Interviewer: The target is D-aminoacyl-tRNA deacylase from Deinococcus geothermalis: MRAVLQRVTRATCTVEGRVTGATGPGLLILLGVAPEDTPETAWRLAAKIVKLRVFADETGRMNRSVQDIGGGILSISQFTLYADTRRGNRPGFSGAAAPEHARALYAEFNAALRAQGVAVGEGVFGAHMMLDLTNDGPVTLFLDTAES

The starting binder is a nanobody: QVQLQESGGGLVQPGSSLRLSCAASGFTFSEHNMHWVRQAPGKGPEWVSIINKDGRTTNYATSVKGRFSISRDNPSKTLYLQMNSLRPEDSAVYYCARMDDLDSDIRSIWKLFDYRGQGTQVTVSS

In silico complex, binder last:
């Protein structure tokens, strides 16, 4: 399972001109699901993400988590995090899970975040989504559960 | 010793409502976030809802949001789940649970909810 995390002051997902999910101060998460991922994979990654200290404390040092600031998450399914560009300029995505498995694990990941008491906005799985965000920093992290 | 006892399940028709209750003992109920988790036959655990220790913050699985309402009464050490507009896919054993402190090395979702009761059966069928 792969995630790109961006620290945001705000983020909004729009589909066909309608807002599907939003957050204020918190994280935008782009989530990619691999074929081998399990519900436990999603819960481990969610537990790690909510504890990451990427928000400033009173002294300006990154010592606070999204939970510590009472922040929200905008969670977006993004299979293109499994892009393979090593064999040319047209990306291959064979490392990504089939849509049914990806949908189920995206839902599981969002449930795991919510079980931590964090407010979670969603996109629409498989839709053409427009993301509007302000990255605060910038701060951007890449997480891959296969590397632990 | 931690004890949780669920009640209020039953056989109902689609569109019906049920209210589940959970009696807690053996721990300081008001110091813990509380959860509902369900398991349908032949499936793994499905997290349903959380309420924080003071009752002010709630979250729901997408599949139940807008239909289910979690609440608690700290003086009586009781957790509730109001289930409205019930569907056949809501049929499951429902567990009242206390989540352990999270460790990033999660091997089983049921281990996170190791403090749970015997469950109460909800069956939604015509």
């Amino acid at each position: 399972m792969r995630a790109v995390l961006q620290r945001v002051t705000r983020a909004t997902c729009t589909v066909e001109g309608r807002v599907t999910g939003a957050t204020g101060p918190g994280l935008l998460i782009l989530l990619g699901v691999a074929p081998e991922d399990t519900p436990e994979t999603a819960w481990r990654l969610a537990a790690k993400i909510v504890k990451l200290r990427v928000f400033a404390d009173e002294t300006g040092r990154m010592n606070r988590s999204v939970q510590d600031i009472g922040g929200g998450i905008l969670s977006i399914s993004q299979f293109t995090l499994y892009a393979d560009t090593r064999r040319g300029n047209r990306p291959g995505f064979s490392g990504a899970a089939a849509p049914e498995h990806a949908r189920a694990l995206y839902a599981e990941f969002n449930a795991a975040l919510r079980a931590q008491g964090v407010a979670v906005g969603e996109g629409v799985f498989g839709a053409h989504m427009m993301l509007d965000l302000t990255n605060d920093g910038p701060v951007t992290l890449f997480l891959d559960t296969a590397e632990s | 010793q931690v004890q949780l006892q669920e009640s209020g399940g039953g056989l109902v028709q689609p569109g019906s409502s049920l209210r589940l209750s959970c009696a807690a003992s053996g721990f300081t109920f008001s110091e813990h976030n509380m959860h509902w988790v369900r398991q349908a036959p032949g499936k793994g655990p499905e997290w349903v809802s959380i309420i924080n220790k003071d009752g002010r913050t709630t979250n729901y699985a997408t599949s139940v949001k807008g239909r289910f309402s979690i609440s608690r009464d700290n003086p009586s050490k009781t957790l509730y789940l109001q289930m409205n507009s019930l569907r056949p896919e809501d049929s499951a054993v429902y567990y009242c649970a206390r989540m352990d402190d999270l460790d990033s090395d999660i091997r089983s979702i049921w281990k996170l909810f190791d403090y749970r009761g015997q469950g109460t059966q909800v069956t939604v069928s015509s």

Where do they meet?

Designer: On two target helices, one bearing Glu40, Trp43 and Arg44, the other Arg114 and Ala115, and on the stretch leading to Glu122. The binder's CDR3 loop covers the first helix, its framework Trp47 lies against both, and its Thr62 hydrogen-bonds to target Arg114 and Glu122. Numbering is sequential along each chain, with no antibody scheme. All structures and binding changes here are computed predictions, not measurements. Each variant builds on the best design so far, the reference, and is compared with it.

Interviewer: Binder His35 rests on target Ala115, and binder Ser104 grazes target Arg44. Are His35 to Ile and Ser104 to Tyr bad news for binding?

Designer: Yes, predicted binding suffers badly. No reliable pose emerges, and either mutation could be responsible.

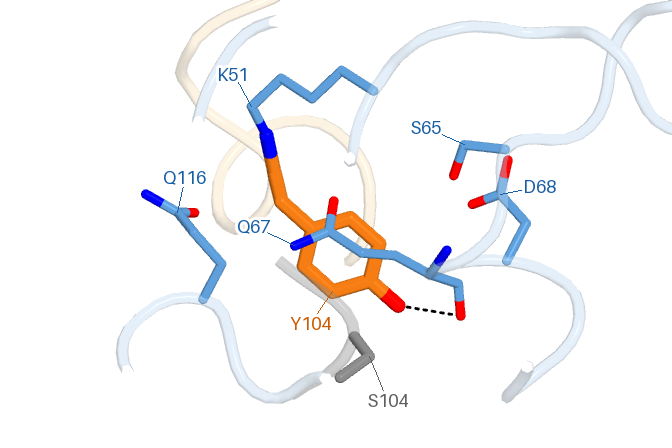
Ser104 to Tyr, with the old binder overlaid on the new pose, showing the old side chain in gray, the new in orange, and target Lys51, Gln67 and Gln116 in blue. Throughout, dashed lines are the polar contacts of just the one model drawn; some don't hold up in repeat predictions, and the text doesn't count them.

Interviewer: Binder Ile106 touches target Trp43 and Arg44, and binder Leu112 shares that tryptophan. What is your best estimate for Ile106 to Trp with Leu112 to Trp?

Designer: They greatly weaken binding, by this estimate. The binder cannot be placed with confidence, perhaps because there is too little room for the added rings.

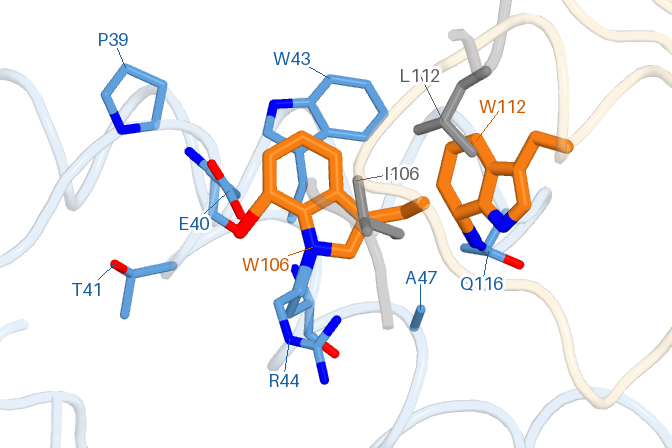
Ile106 to Trp and Leu112 to Trp, with target Glu40, Trp43 and Arg44.

Interviewer: Binder Ile106 also has a backbone hydrogen bond with target Arg44. Could Ile106 to Leu give a tighter hold?

Designer: Yes, a slightly tighter predicted hold, and this becomes the reference. Leucine keeps the bond and the packing with target Arg44 but leaves Trp43, while binder Leu102 leaves target Gln116. Branching farther from the backbone may fit better along the arginine's hydrocarbon stem.

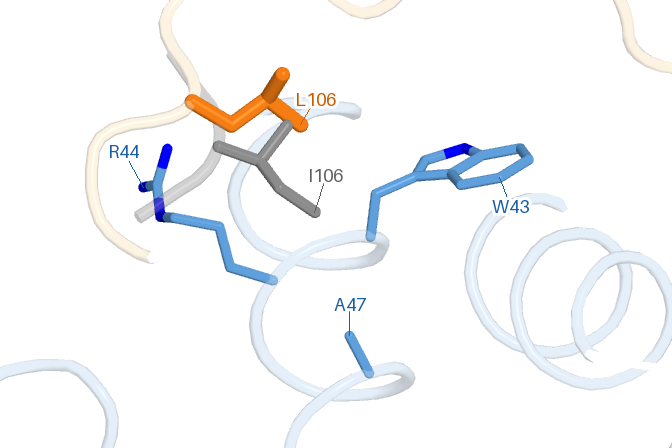
Ile106 to Leu, with target Trp43, Arg44 and Ala47.

Interviewer: Binder Asn59 hydrogen-bonds to the target backbone at Arg114 and Val118, and binder Ile109 nestles against target Pro39, Glu40 and Trp43. Is combining Asn59 to Glu, Ile109 to Lys and His35 to Ile bad news?

Designer: Yes, modelled binding falls steeply, leaving no trustworthy pose. Burying new charges could be costly, and glutamate cannot donate hydrogen bonds as asparagine does, but no single mutation is isolated.

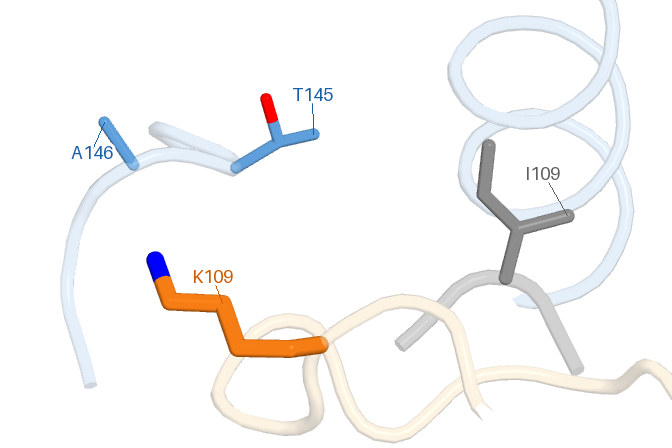
Ile109 to Lys, with the old binder overlaid on the new pose, and target Thr145 and Ala146.

Interviewer: Binder Ser108 only brushes target Glu40. Does Ser108 to His strengthen, weaken or preserve binding?

Designer: It weakens it greatly, by this estimate. Histidine still just brushes that glutamate, and binder Met99 and Leu102 even gain packing, so the contacts don't explain the loss.

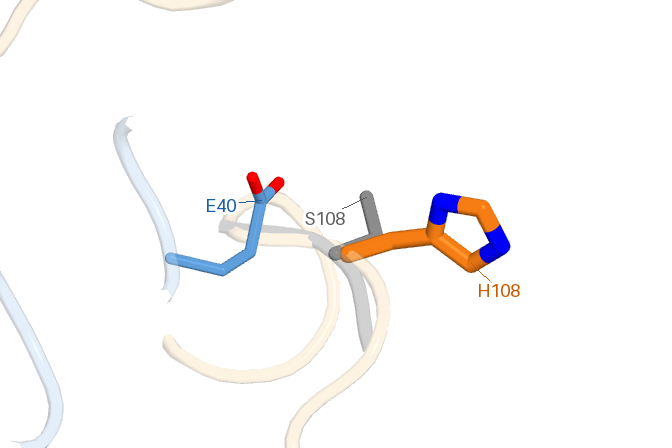
Ser108 to His, with target Glu40.

Interviewer: Could Asn59 to Gln, Leu106 to Asn and Ser108 to Arg tighten the hold? The old residues face target Arg114, Arg44 and Glu40, respectively.

Designer: No, the predicted hold is far looser, and the pose is uncertain. Losing leucine's nonpolar contact may contribute, as may the longer side chains at the other positions.

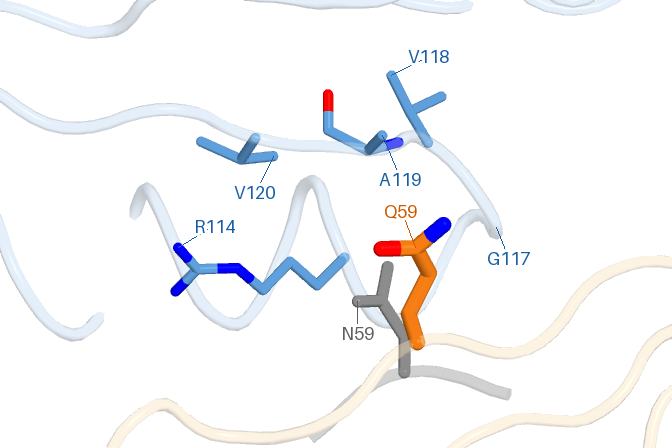
Asn59 to Gln, with target Arg114, Gly117 and Val118.

Interviewer: Binder Asn52 has no stable contact, while Ser104 and Arg107 skim target Arg44 and Glu40, respectively. Are Asn52 to Lys, Ser104 to Asp and Arg107 to Lys bad news?

Designer: No, good news: predicted binding rises, and all three enter the reference. Binder Lys52 now reaches target Gly117, while the other two remain peripheral. The added reach may help, as may a negative charge near target Arg44, but the credit belongs to the set.

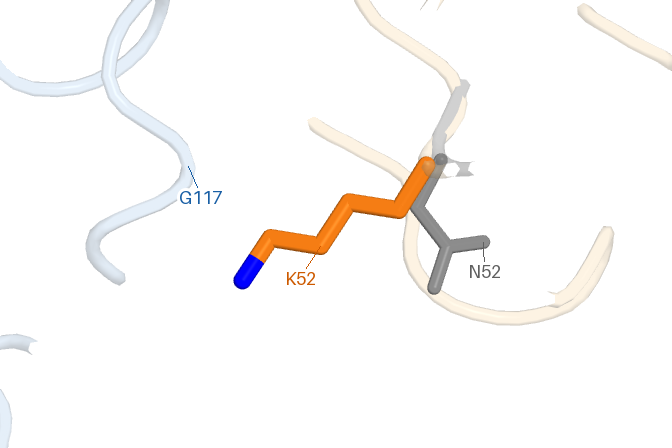
Asn52 to Lys, with target Gly117.

Interviewer: Binder Leu102 now lies against target Arg44 and Ala47, and binder Asp114 has no steady partner on the target. Your estimate for Leu102 to Val with Asp114 to Pro?

Designer: They preserve binding, by this estimate, so the reference stays. Valine keeps both contacts, suggesting a smaller side chain suffices, and proline stays off the interface. Target Trp43 gains binder Met99 as a partner and loses binder Phe113.

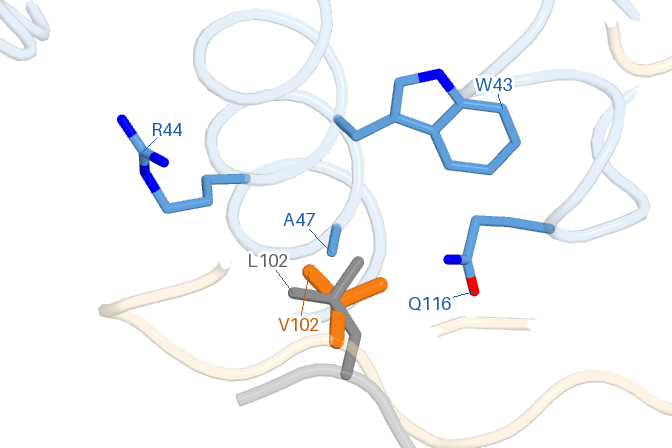
Leu102 to Val, with target Trp43, Arg44 and Ala47.

Interviewer: Binder Leu106 and Ile109 cover the target's first helix, whereas binder Trp110 makes no lasting contact. Could Leu106 to Asp, Ile109 to Leu and Trp110 to Phe tighten the hold?

Designer: No, the modelled hold is much looser. Aspartate keeps the backbone bond to target Arg44 but loses the packing, and binder Leu109 retains only target Trp43. Binder Thr62 loses its hydrogen bonds too. A new salt bridge from binder Asp101 to target Lys51 apparently cannot compensate.

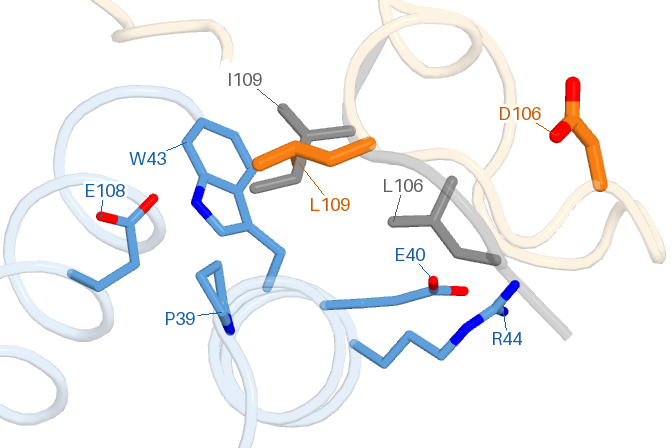
Ile109 to Leu and Leu106 to Asp, with target Pro39, Glu40, Trp43 and Arg44.

Interviewer: Is it bad news to combine Leu102 to Ile, beside target Arg44 and Ala47, with Lys111 to Asp and Asp114 to Pro, both off the interface?

Designer: No, it's neutral news in the prediction, and the reference stands. Isoleucine packs as leucine does. Binder Lys52 gains a hydrogen bond to the backbone of target Gly117 while binder Thr62 loses its bonds, possibly an even trade.

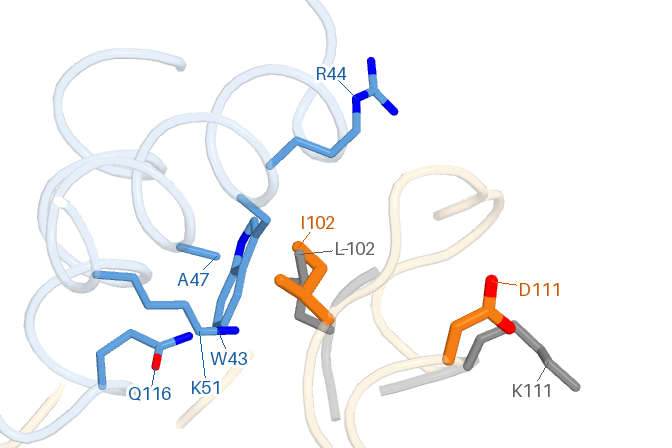
Leu102 to Ile and Lys111 to Asp, with target Arg44, Ala47 and Lys51.

Interviewer: Binder Lys52 touches target Gly117, and binder Asn59 bonds to the target backbone nearby. What do you estimate for Lys52 to Leu with Asn59 to Leu?

Designer: Binding is expected to be preserved, and neither is kept. Binder Leu52 hardly reaches the glycine, but Leu59 spreads across target Arg114, Gly117, Val118 and Ala119. Broader packing may replace the lost hydrogen bonds.

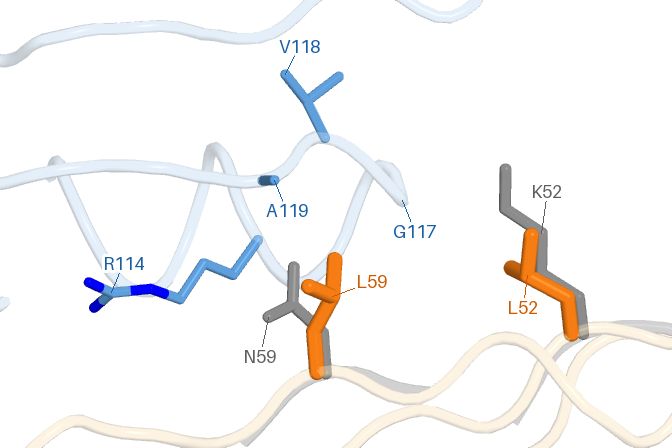
Asn59 to Leu and Lys52 to Leu, with target Arg114, Gly117, Val118 and Ala119.

Interviewer: Could Leu102 to Val with Ile109 to Tyr give a tighter hold? Both old residues lie on the target's first helix, the isoleucine with a backbone hydrogen bond to target Glu40.

Designer: No, a far looser computed hold. Tyrosine keeps only target Trp43, valine shifts from target Arg44 toward Lys51 and Gln116, and binder His35, Lys52 and Thr62 lose contacts. Since valine is tolerated in an earlier variant, the likelier cause is the bulky ring displacing the binder.

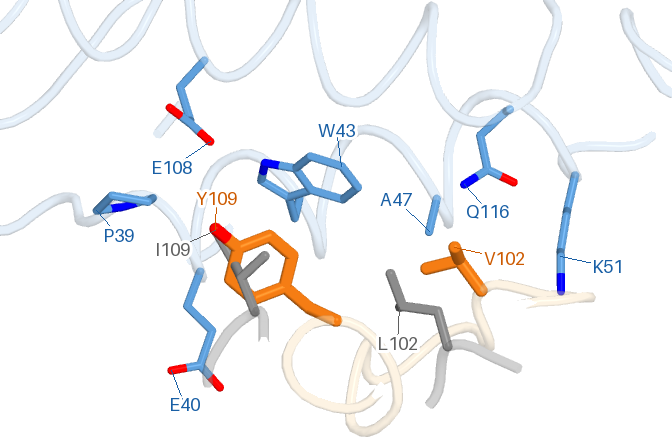
Ile109 to Tyr and Leu102 to Val, with target Trp43, Ala47, Lys51 and Gln116.

Interviewer: Binder Asp103 grazes target Arg44, which binder Leu102 leans on. Is Leu102 to Val with Asp103 to Pro bad news?

Designer: No, mildly good news: predicted binding rises slightly, and both join the reference. The two positions keep their contacts, and binder Met99 settles against target Trp43 and Ala115. Proline might steady the loop, though its effect is not isolated.

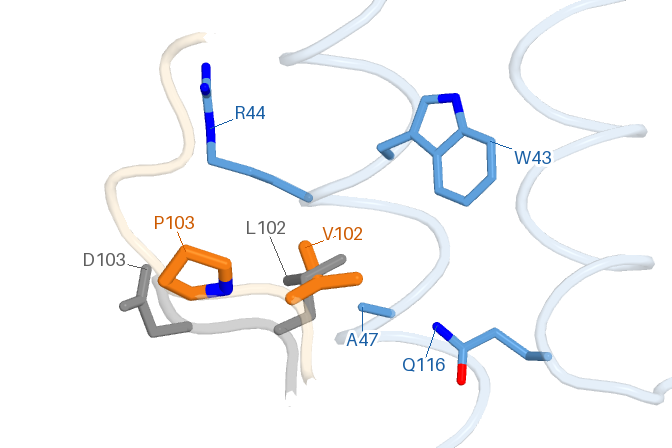
Leu102 to Val and Asp103 to Pro, with target Trp43, Arg44 and Ala47.

Interviewer: Binder Lys107 skims target Glu40, and binder Ile109 sits on target Pro39, Glu40 and Trp43. Your estimate for Lys107 to Leu with Ile109 to Leu?

Designer: They preserve binding, by this estimate, leaving the reference unchanged. Binder Leu109 keeps all of isoleucine's contacts, although binder His35 leaves target Ala115. This suggests the same leucine is not the main problem in the earlier variant containing binder Asp106.

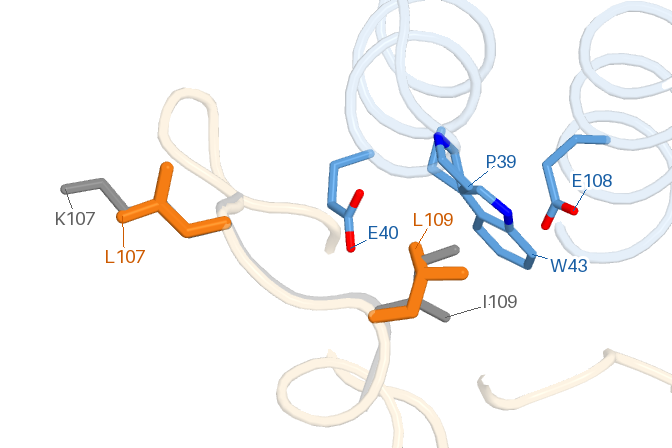
Ile109 to Leu and Lys107 to Leu, with target Pro39, Glu40 and Trp43.

Interviewer: Binder Leu106 now rests against both target Glu40 and Arg44. Could Leu106 to Glu tighten the hold?

Designer: No, the predicted hold is far looser. Glutamate forms a salt bridge with target Arg44 but gives up leucine's packing and backbone bond, and binder Thr62 loses its hydrogen bonds. Nonpolar fit seems to matter more here than charge pairing, and target Glu40 may repel the new acid.

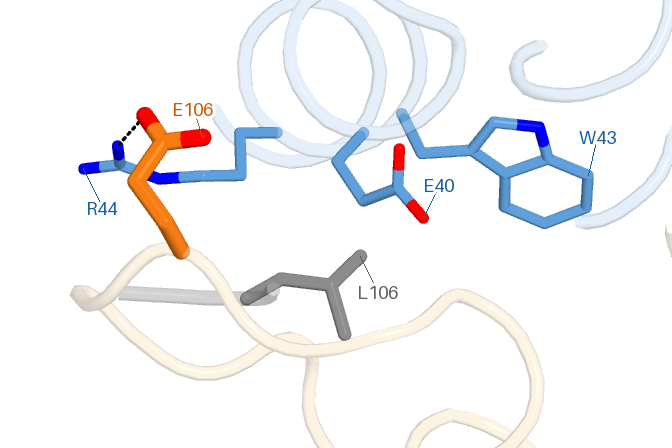
Leu106 to Glu, with target Glu40, Trp43 and Arg44.

Interviewer: Binder Val102 tucks against target Arg44 and Ala47. Is Val102 to Tyr bad news?

Designer: Yes, computed binding suffers severely, with no dependable pose. Leucine, isoleucine and valine all fit here, so tyrosine is probably too large.

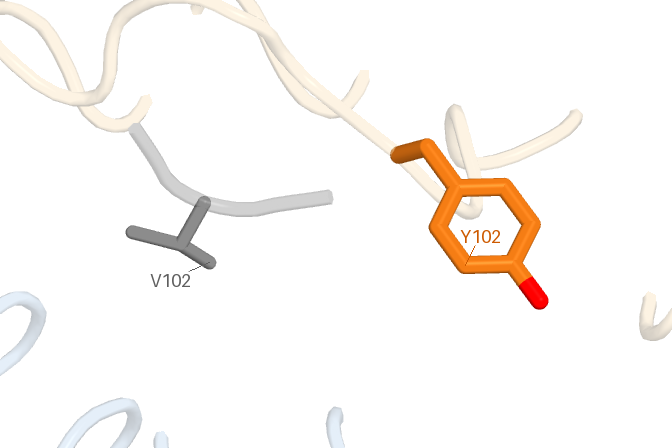
Val102 to Tyr, with the old binder overlaid on the new pose and no target residue near enough to draw.

Interviewer: Binder Asp54 has no steady contact, and binder Pro103 just brushes target Arg44. Do Asp54 to Asn and Pro103 to Asp strengthen, weaken or preserve binding?

Designer: They preserve it, by this estimate, and the reference stays. Both positions remain marginal, while binder Val102 gains target Trp43 and binder Leu106 leaves target Glu40. Any benefit from the proline itself therefore looks small.

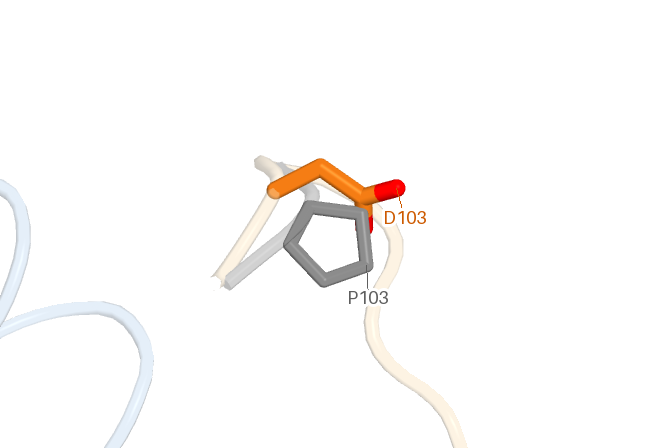
Pro103 to Asp, with no target residue near enough to draw.

Interviewer: Binder Ile50 lightly touches target Arg114, Ala115 and Gly117. Could Ile50 to Glu give a tighter hold?

Designer: No, the modelled hold is much looser, and no convincing pose remains. Despite the nearby arginine, a charge here may be cut off from water, or may disturb the binder's own packing.

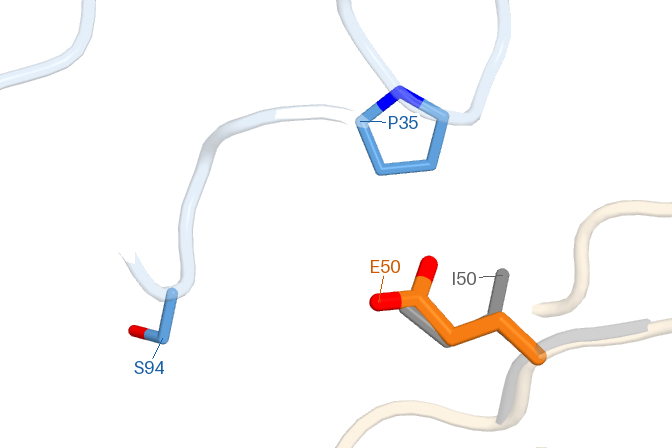
Ile50 to Glu, with the old binder overlaid on the new pose, and target Pro35 and Ser94.

Interviewer: Binder Asn59 still bonds to the target backbone at Arg114 and Val118. Is Asn59 to Ile bad news?

Designer: No, it's neutral news for predicted binding, and the reference stands. Isoleucine lies against target Arg114, Gly117 and Val118, and binder Lys52 gains a bond to that glycine's backbone. As with leucine, packing seems to make up for asparagine's hydrogen bonds.

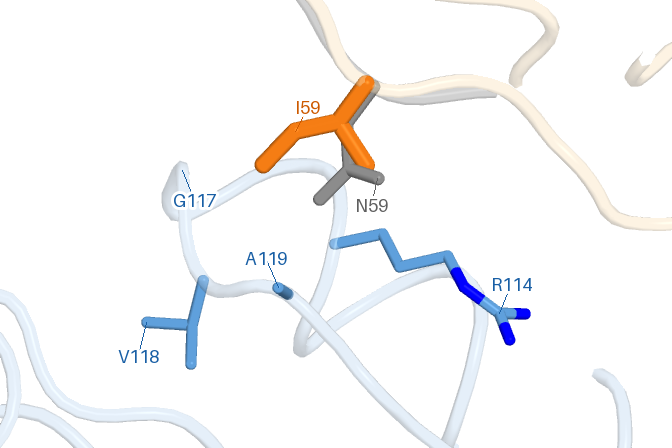
Asn59 to Ile, with target Arg114, Gly117, Val118 and Ala119.

Interviewer: Which design comes out best overall?

Designer: The one carrying Asn52 to Lys, Leu102 to Val, Asp103 to Pro, Ser104 to Asp, Ile106 to Leu and Arg107 to Lys. Its interface is confidently modelled, and it is predicted to bind far better than the start: QVQLQESGGGLVQPGSSLRLSCAASGFTFSEHNMHWVRQAPGKGPEWVSIIKKDGRTTNYATSVKGRFSISRDNPSKTLYLQMNSLRPEDSAVYYCARMDDVPDDLKSIWKLFDYRGQGTQVTVSS

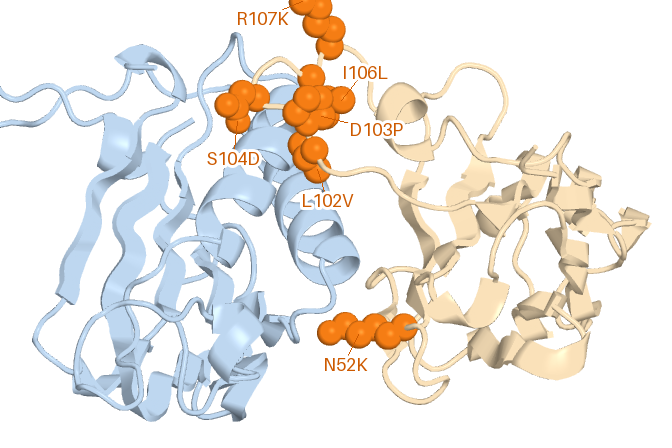
The whole final complex, with the target in pale blue, the binder in pale orange and the side chains that differ from the start as orange spheres.

Interviewer: What does this target want from a binder?

Designer: The predictions favor moderately sized aliphatic side chains along the target's first helix: valine, leucine or isoleucine at binder position 102, leucine narrowly over isoleucine at 106, and either of those two at 109. Binder Trp47, Met99, Leu112 and Phe113 complete the nonpolar cover on target Trp43.

Around the second helix and the stretch beyond it, the best model uses binder His35, Lys52, Asn59 and Thr62, with position 59 accepting either hydrogen bonding or aliphatic packing. The lysine is favored as part of a set with binder Asp104 and Lys107.

The predictions argue against glutamate at binder positions 50 and 106, even with a target arginine nearby, and against tyrosine at 102 and histidine at 108. Large aromatics at 106, 109 and 112, and isoleucine at 35, also look risky, though that evidence comes only from combined mutations.